# Substitutions in a nanobody against V-type ATP synthase subunit F

Target, V-type ATP synthase subunit F from unclassified Planctomycetota: MLKILAIVEPEIARGLRLSGVETRIAHSPTQVKDCLVETLRSKDCGIVIVDKAHVDSFNEGTKRLIEESSVPLVVPLPLNMKWSKDSDKGGDTYVKDMIRHAIGYHIKIK

Starting nanobody: QVQLQESGGGLVQAGGSLRLSCAASGNISGLILMGWYRQAPGKEREFVAGIIGNLGPDYADSVKGRFTISRDNAKNTVYLQMNSLKPEDTAVYYCAVFELRSPRRGGPYDYWGQGTQVTVSS

A model of the two together, with the target as the first chain:
Amino acid sequence: MLKILAIVEPEIARGLRLSGVETRIAHSPTQVKDCLVETLRSKDCGIVIVDKAHVDSFNEGTKRLIEESSVPLVVPLPLNMKWSKDSDKGGDTYVKDMIRHAIGYHIKIK
Amino acid sequence: QVQLQESGGGLVQAGGSLRLSCAASGNISGLILMGWYRQAPGKEREFVAGIIGNLGPDYADSVKGRFTISRDNAKNTVYLQMNSLKPEDTAVYYCAVFELRSPRRGGPYDYWGQGTQVTVSS
């Protein structure tokens, strides 16, 4: 079955790893872009999760490359810092719910 | 093309258990989701449980704590262990698999089993 990978900053990666998501660490929008382009070329995964804020900062050429990719499917999520600070059980469930909804939207569950 | 083989349905008393299985074969390299949906008479088909990529299991709220989905990666098979069954769990259960592919390629993104009846008597 195809893999799901997240390219995220370290604090977000810790929360995602606890949820069982494979992560690749990036410390800046530039590093996220470089990791993402490499991932698109290697085709090692089916879905790549990235922070929407980083994607919003990319140039139009890079945005188009992301939007046109279908394998891997690039899924920008609002990975704001509040969910990483939430210590109750809702925090872990929240991350999985966000990923599931984004994937379900693109896969079409009817 | 993906082919699905379902088994495990039947009739059971309330509080009982059943185990469903679904084996996928054919061109399975592009699959991203394997799971179970159900449809009761007069209702829309609804999600029950699924495994998406390398994520942990996902469940509908109505079955959390009672149902367990698992996958044998070597056999490309998913199992649904259904415990503490209730009459409202009565439905046809469908195995479903979904693939990722280019939007420009034609054909379905989803494949469905023939369905298996689960009936829970009170």
């Amino acid at each position: 079955m195809l893999k799901i990978l997240a390219i995220v900053e370290p604090e977000i990666a810790r929360g995602l790893r606890l949820s069982g998501v494979e992560t690749r660490i990036a410390h800046s929008p530039t590093q996220v872009k470089d990791c993402l382009v490499e991932t698109l070329r290697s085709k090692d995964c089916g879905i790549v999760i990235v922070d929407k804020a980083h994607v919003d900062s990319f140039n139009e050429g890079t945005k188009r490359l992301i939007e046109e990719s279908s394998v891997p499917l690039v899924v920008p999520l609002p990975l704001n810092m509040k969910w990483s600070k939430d210590s109750d059980k809702g925090g872990d469930t929240y991350v999985k719910d966000m990923i599931r909804h984004a994937i379900g939207y693109h896969i079409k569950i009817k | 093309q993906v082919q699905l083989q379902e088994s495990g349905g039947g009739l059971v008393q309330a509080g009982g258990s059943l185990r469903l299985s679904c084996a996928a074969s054919g061109n399975i390299s592009g699959l991203i989701l394997m799971g179970w949906y159900r449809q009761a008479p007069g209702k829309e088909r609804e999600f029950v449980a699924g495994i998406i990529g390398n994520l942990g299991p996902d469940y509908a709220d109505s079955v959390k704590g009672r149902f367990t989905i698992s996958r044998d990666n070597a056999k490309n098979t998913v199992y649904l262990q259904m415990n503490s069954l209730k009459p409202e769990d009565t439905a046809v259960y469908y195995c479903a698999v979904f693939e990722l592919r280019s939007p420009r390629r034609g054909g379905p993104y989803d494949y469905w089993g023939q369905g298996t009846q689960v009936t829970v008597s009170s």

Residues are numbered sequentially along each chain, not by an antibody scheme. In the starting model, the site included the target's N-terminal Met1 to Ile4, strand residue Ile47, a helical stretch bearing Ile99, Arg100 and Ile107, and loop residues Ser70 and Ile109. It was largely hydrophobic, and all three CDRs and some framework residues touched it.

All structures and effects described here were computed, and none was tested experimentally. Each trial was built on and compared with the best design so far, called the reference.

Trial 1. Looked at Leu31Asp in CDR1 with Pro108Ala in CDR3; the predicted call was enhanced binding. Position 31 kept its backbone hydrogen bond with target Leu2 and added packing against Met1. Ala108 reached target Ile107, whereas proline had made no steady contact. Neighbouring contacts also rearranged, and neither substitution could be credited alone. Both were carried forward.

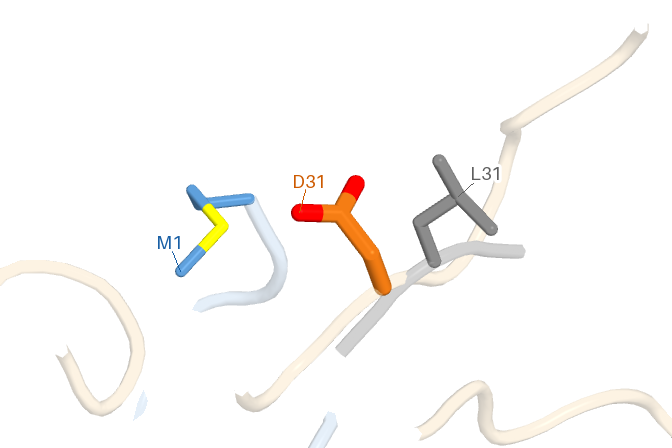
Leu31Asp beside target Met1, with the old side chain gray, the new one orange and the target residue blue. These views use one predicted model apiece and draw its polar contacts as dashes; the text follows the consensus of the predictions, so the two can differ.

Trial 2. Ile32Thr in CDR1 with Asp110Tyr in CDR3 was expected to lower affinity sharply. Ile32 had rested among target Leu2, Ile4, Ile47 and Ile103, and Asp110 against target Ile107. The variant could not be placed reliably. A smaller, polar threonine plausibly suited that hydrophobic cluster poorly, although the tyrosine may have contributed. The reference stood.

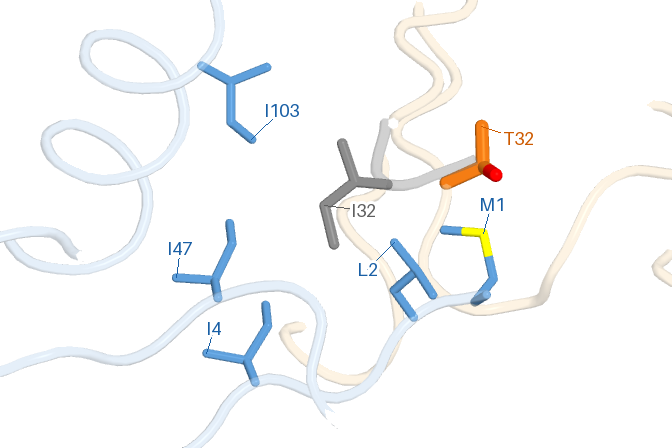
Ile32Thr laid onto the reference pose, with target Met1, Leu2, Ile4, Ile47 and Ile103.

Trial 3. Assessed Asp31Leu and Leu33Phe in CDR1; the binder was predicted to outperform the reference. The restored Leu31 gave up target Met1 but kept the backbone bond to Leu2. Leu33 had touched target Arg100, whereas Phe33 lay against Ile109, a suitable nonpolar partner for a ring. The pose shifted: framework Tyr37 hydrogen-bonded to the backbone of target Ile109, and framework Phe47 moved from target Arg100 to Lys110. This became the reference.

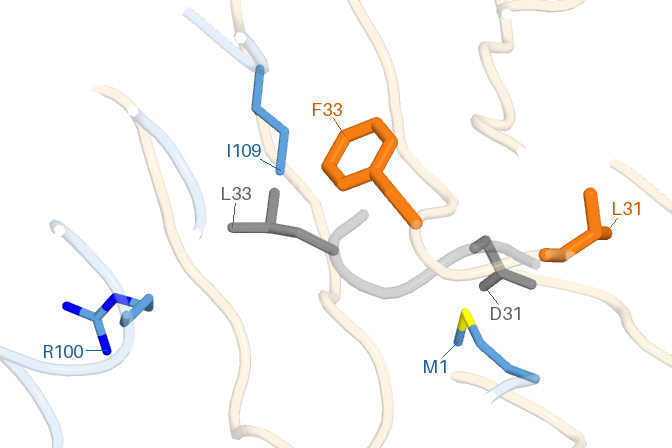
Asp31Leu and Leu33Phe with target Met1, Arg100 and Ile109.

Trial 4. Phe33Tyr, Leu55Ser and Ser102Arg, one in each CDR, had a strongly unfavorable predicted effect on binding. Phe33 had contacted target Ile109, Leu55 had covered target Ile4 and Arg100, and Ser102 had only grazed target Ser70 and Val71. No dependable pose emerged. Losing the leucine's hydrophobic surface was one possible cause, inseparable from the other changes. None was kept.

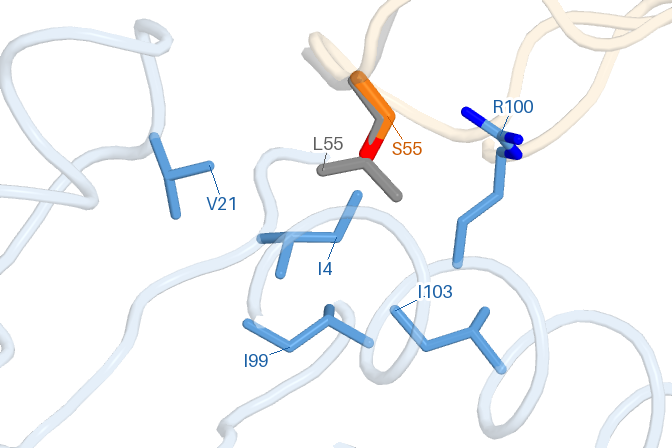
Leu55Ser laid onto the reference pose, with target Ile4, Val21, Ile99, Arg100 and Ile103.

Trial 5. Under Phe33Trp in CDR1 and Gly56Leu in CDR2, modelled affinity went down steeply. Phe33 had met target Ile109, while Gly56 had brushed target Lys96 and Arg100. The variant's position was uncertain. Both substitutions added bulk, so crowding was conceivable, as was the loss of a loop shape that glycine allowed. Both were dropped.

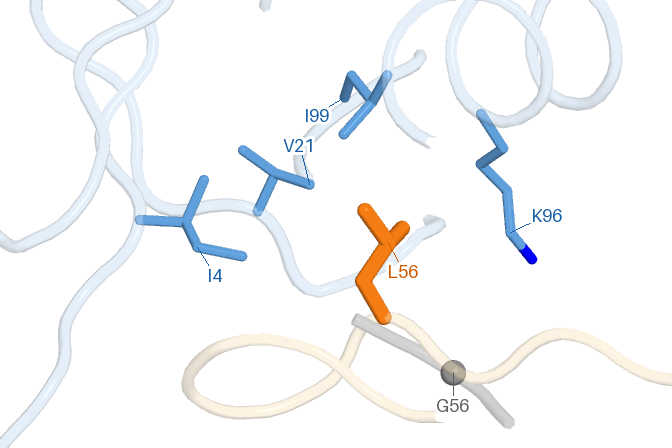
Gly56Leu with target Ile4, Val21, Lys96 and Ile99.

Trial 6. Looked at Leu55Ile and Asp58Met in CDR2; the prediction was greatly reduced binding. Leu55 had lain against target Ile4 and Arg100, and Asp58 had touched target Arg100 and formed a salt bridge with Lys110. Methionine could not supply that charge, and isoleucine branched closer to the backbone, but without a trustworthy pose either explanation remained tentative. The reference was unchanged.

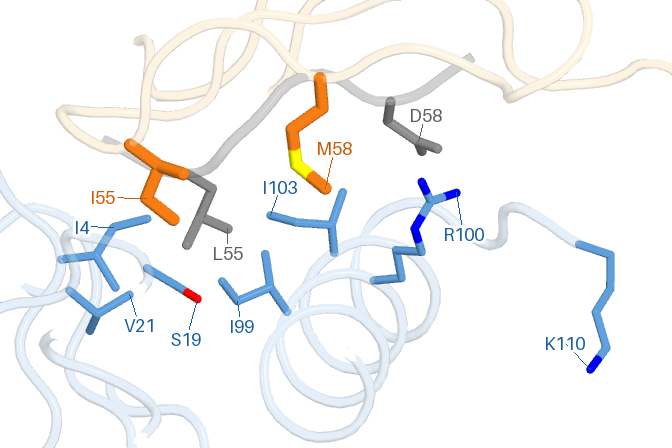
Leu55Ile and Asp58Met with target residues including Ile4, Val21, Arg100 and Lys110.

Trial 7. Ile32Tyr in CDR1 with Phe98Tyr in CDR3 was expected to lower affinity substantially. Ile32 had fitted against target Leu2, Ile47 and Ile107, and Phe98 against target Ile109. No convincing complex was obtained. Each tyrosine brought extra size and a hydroxyl toward aliphatic side chains, which may have been difficult to accommodate. Neither was retained.

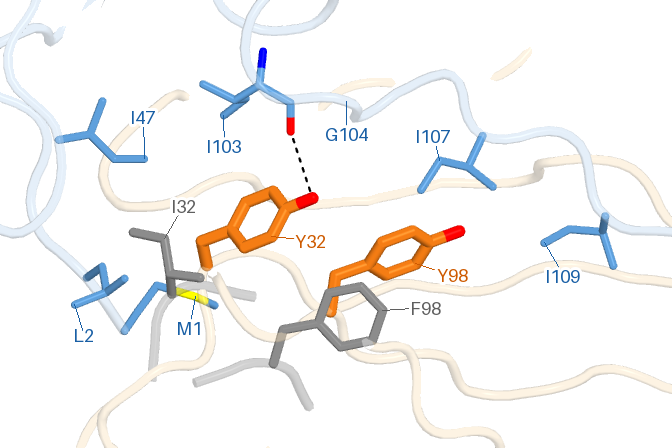
Ile32Tyr and Phe98Tyr with target residues including Leu2, Ile47, Ile107 and Ile109.

Trial 8. Assessed Leu55Tyr in CDR2 and Gly106His in CDR3; the modelled binder underperformed the reference. Where leucine had met target Ile4 and Arg100, Tyr55 spread across Ile4, Ser19, Val21, Asp92, Val95, Lys96 and Ile99. Binder position 106 stayed marginal. The pose shifted, and binder Phe33, Tyr37 and Phe47 lost their contacts with target Ile109 and Lys110. Broader local packing apparently failed to repay those losses, and the pair was discarded.

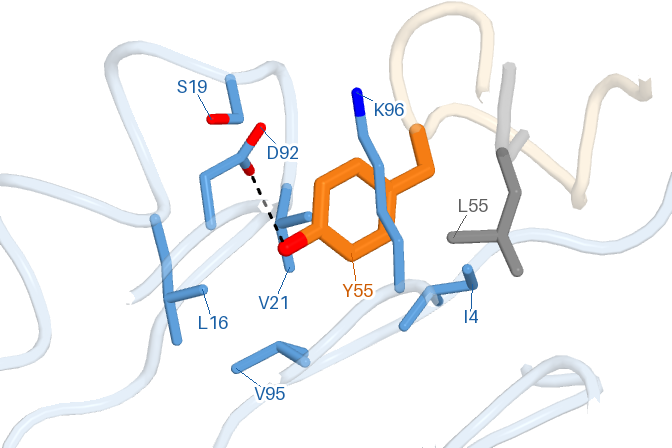
Leu55Tyr with target residues including Ile4, Ser19, Val21, Asp92, Val95 and Lys96.

Trial 9. For Gly30Asp in CDR1 with Ala108Leu in CDR3, the computed effect on binding was very unfavorable. Gly30 had made only light contact with target Leu2, as had Ala108 with target Ile107. The variant had no reliable placement. A charge beside leucine or excess bulk at 108 might have been responsible, but the contacts did not settle it. The reference stood.

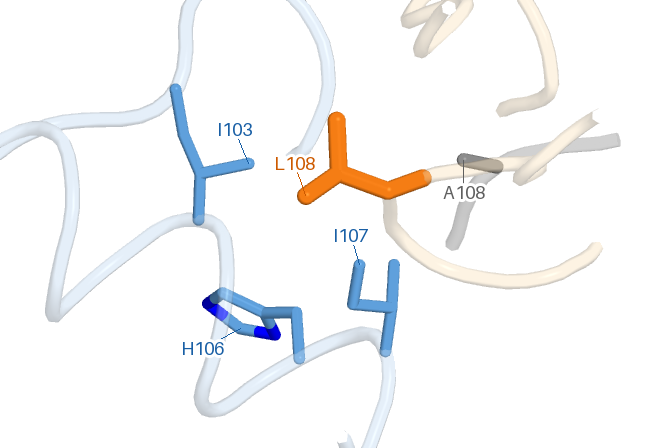
Ala108Leu with target Ile103, His106 and Ile107.

Trial 10. Under Gly53Ala and Gly56Ser in CDR2 and Leu100Val in CDR3, predicted affinity fell sharply. Both glycines had merely skimmed the target, while Leu100 had packed against target Gly46, Leu2 and Val71. The new pose was unresolved. Valine may have been too short, or replacing the glycines may have strained CDR2. All were dropped.

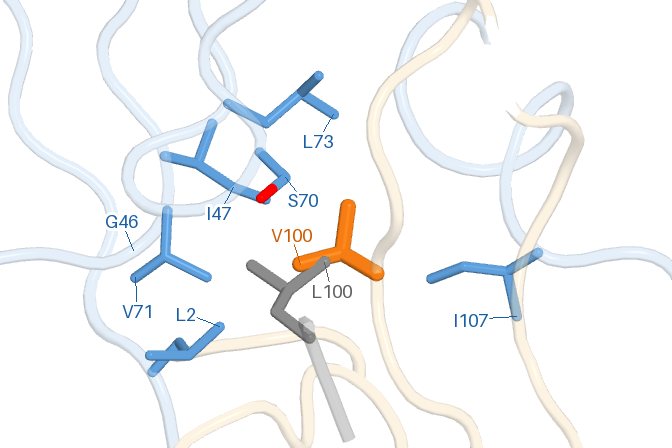
Leu100Val with target residues including Leu2, Gly46, Ile47 and Val71.

Trial 11. Looked at Ile32Ser in CDR1 and Ser102Asp in CDR3; the predicted call was much weaker binding. Ile32 had contacted target Leu2, Ile47 and Ile107, whereas Ser102 had been peripheral, and the variant gave no credible pose. Threonine, tyrosine and serine at 32 had now all accompanied large setbacks, suggesting a need for an aliphatic side chain, though none was tested alone. Neither substitution was kept.

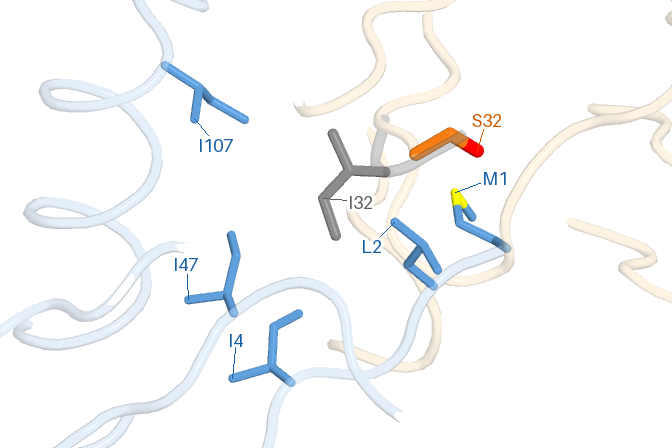
Ile32Ser laid onto the reference pose, with target Met1, Leu2, Ile4, Ile47 and Ile107.

Trial 12. Phe33Tyr in CDR1 with Gly56Tyr in CDR2 was expected to lower affinity. Unlike the lightly engaged glycine, Tyr56 lay along target Leu18, Ser19 and Gly20, with backbone hydrogen bonds to Ser19 and Lys96. The binder moved, however: residue 33 exchanged target Ile109 for Tyr105, and binder Tyr37 lost its bond to target Ile109. As in trial 8, new contacts seemed to cost more useful ones. The reference remained.

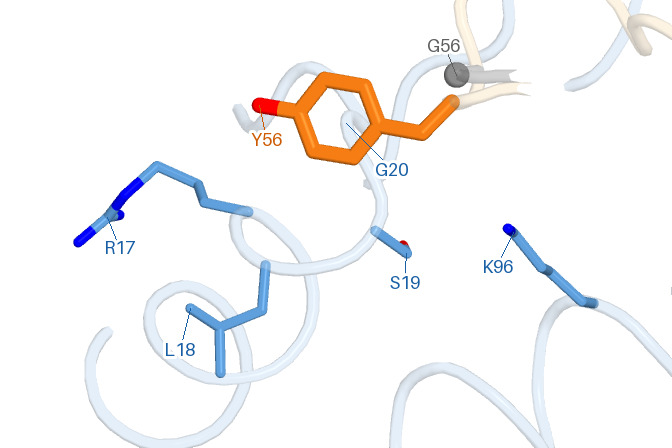
Gly56Tyr, with the old binder laid onto the new pose, beside target Arg17, Leu18, Ser19, Gly20 and Lys96.

Trial 13. Assessed Gly30Leu, Ile52Leu and Asp110Thr, one in each CDR; the binder was predicted to outperform the reference. Leu30 packed against target Leu2 and Val71, where glycine had scarcely reached Leu2. Leu52 kept target Ile103 and Ile109 and added Ile4. Binder position 110 had no steady contact before or after. Fuller hydrophobic coverage was a likely explanation, though no substitution was isolated. All three entered the reference.

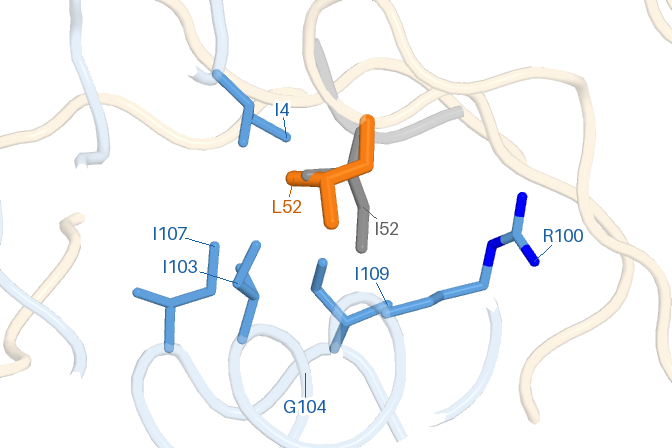
Ile52Leu with target residues including Ile4, Arg100, Ile103 and Ile109.

Trial 14. Asp58Asn in CDR2 with Pro103Gly in CDR3 was computed to be highly unfavorable for binding. Asp58 had touched target Arg100 and paired with Lys110, while Pro103 had no persistent contact. The variant could not be positioned with confidence. Asparagine removed a charge and glycine probably loosened CDR3, but this trial could not distinguish those effects. The pair was not adopted.

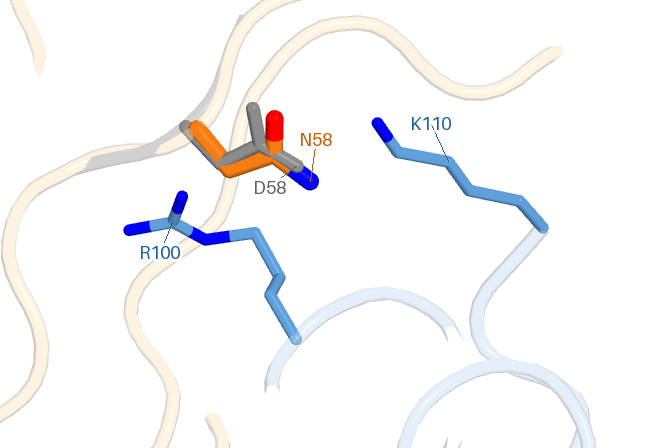
Asp58Asn laid onto the reference pose, with target Arg100 and Lys110.

Trial 15. Under Leu31Met in CDR1 and Arg101Val and Arg105Tyr in CDR3, expected affinity went down. Met31 retained the backbone bond and added target Met1, and position 101 still only grazed target Ser70. Arg105 had contacted target Glu67 and Glu68 and hydrogen-bonded to the Glu67 backbone, whereas Tyr105 made no steady contact. Binder Phe33, Tyr37 and Phe47 also lost target Ile109. Removing a positive side chain from an acidic patch may have contributed. The reference stood.

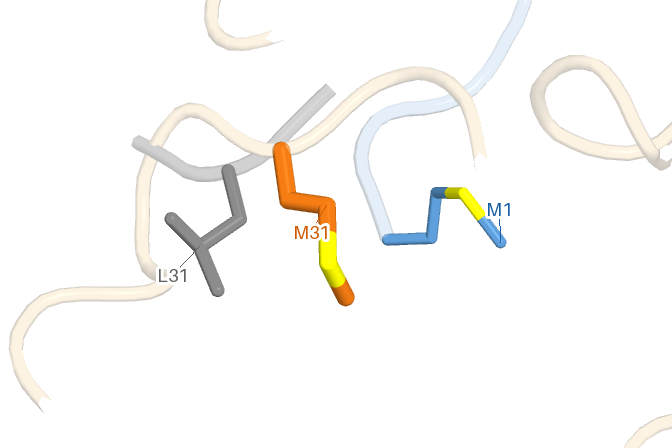
Leu31Met beside target Met1.

Trial 16. Looked at Asp58Asn in CDR2 with Phe98Thr in CDR3; the predicted call was enhanced binding. Asn58 stayed against target Arg100 without the salt bridge to Lys110. Phe98 had covered target Ile107, Lys108 and Ile109, while Thr98 kept only Ile109. Binder Leu52 gained target Arg100, but it and binder Tyr37 and Phe47 lost contacts with target Ile109. These changes did not readily explain the gain. The result did suggest that trial 14 had suffered from Pro103Gly, unless Thr98 compensated for Asn58 here. Both substitutions were kept.

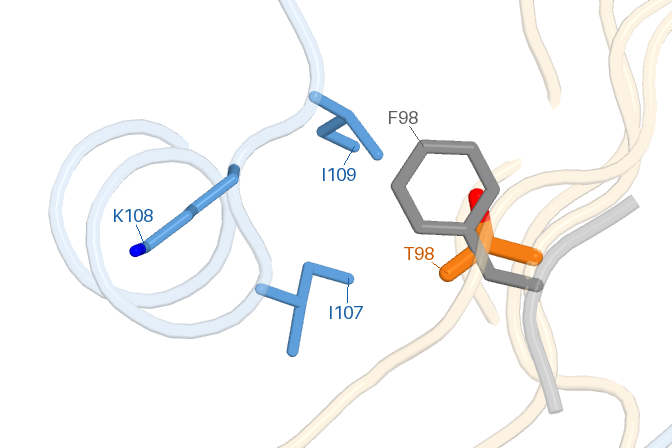
Phe98Thr with target Ile107, Lys108 and Ile109.

The best design overall came from trial 16: QVQLQESGGGLVQAGGSLRLSCAASGNISLLIFMGWYRQAPGKEREFVAGILGNLGPNYADSVKGRFTISRDNAKNTVYLQMNSLKPEDTAVYYCAVTELRSPRRGGAYTYWGQGTQVTVSS

It differed from the start by Gly30Leu, Leu33Phe, Ile52Leu, Asp58Asn, Phe98Thr, Pro108Ala and Asp110Thr. It was predicted to be far better than the starting nanobody, with moderate confidence in its interface.

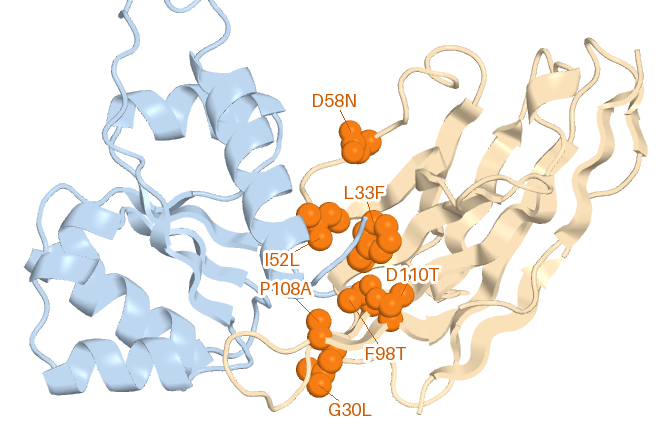
The final complex, with the target pale blue, the binder pale orange and side chains that differ from the start as orange spheres.

The predictions favored medium-sized aliphatic side chains over the target's hydrophobic surface: binder Leu30 and Ile32 around target Leu2, binder Leu52 and Leu55 around target Ile4 and Arg100, and binder Leu100 against target Gly46 and Val71. Hydrogen bonds from the binder's position 31 backbone and Asn54 held the target backbone at Leu2 and Ile4. At the target's C-terminal end, Ile107 was met by the binder's small Ala108, Ile109 by its Phe33 and Thr98, and Lys110 by framework Tyr37 and Phe47. Binder position 58 needed no negative charge, at least alongside Thr98.

The predictions disfavored designs with hydroxyl-bearing residues at binder position 32, larger rings at 33, replacements of Leu55 or Gly56, or loss of Pro103 or Arg105. They also disfavored added bulk that drew the binder's contacts away from target Ile109. Because every trial combined substitutions, these preferences remained inferences about individual positions.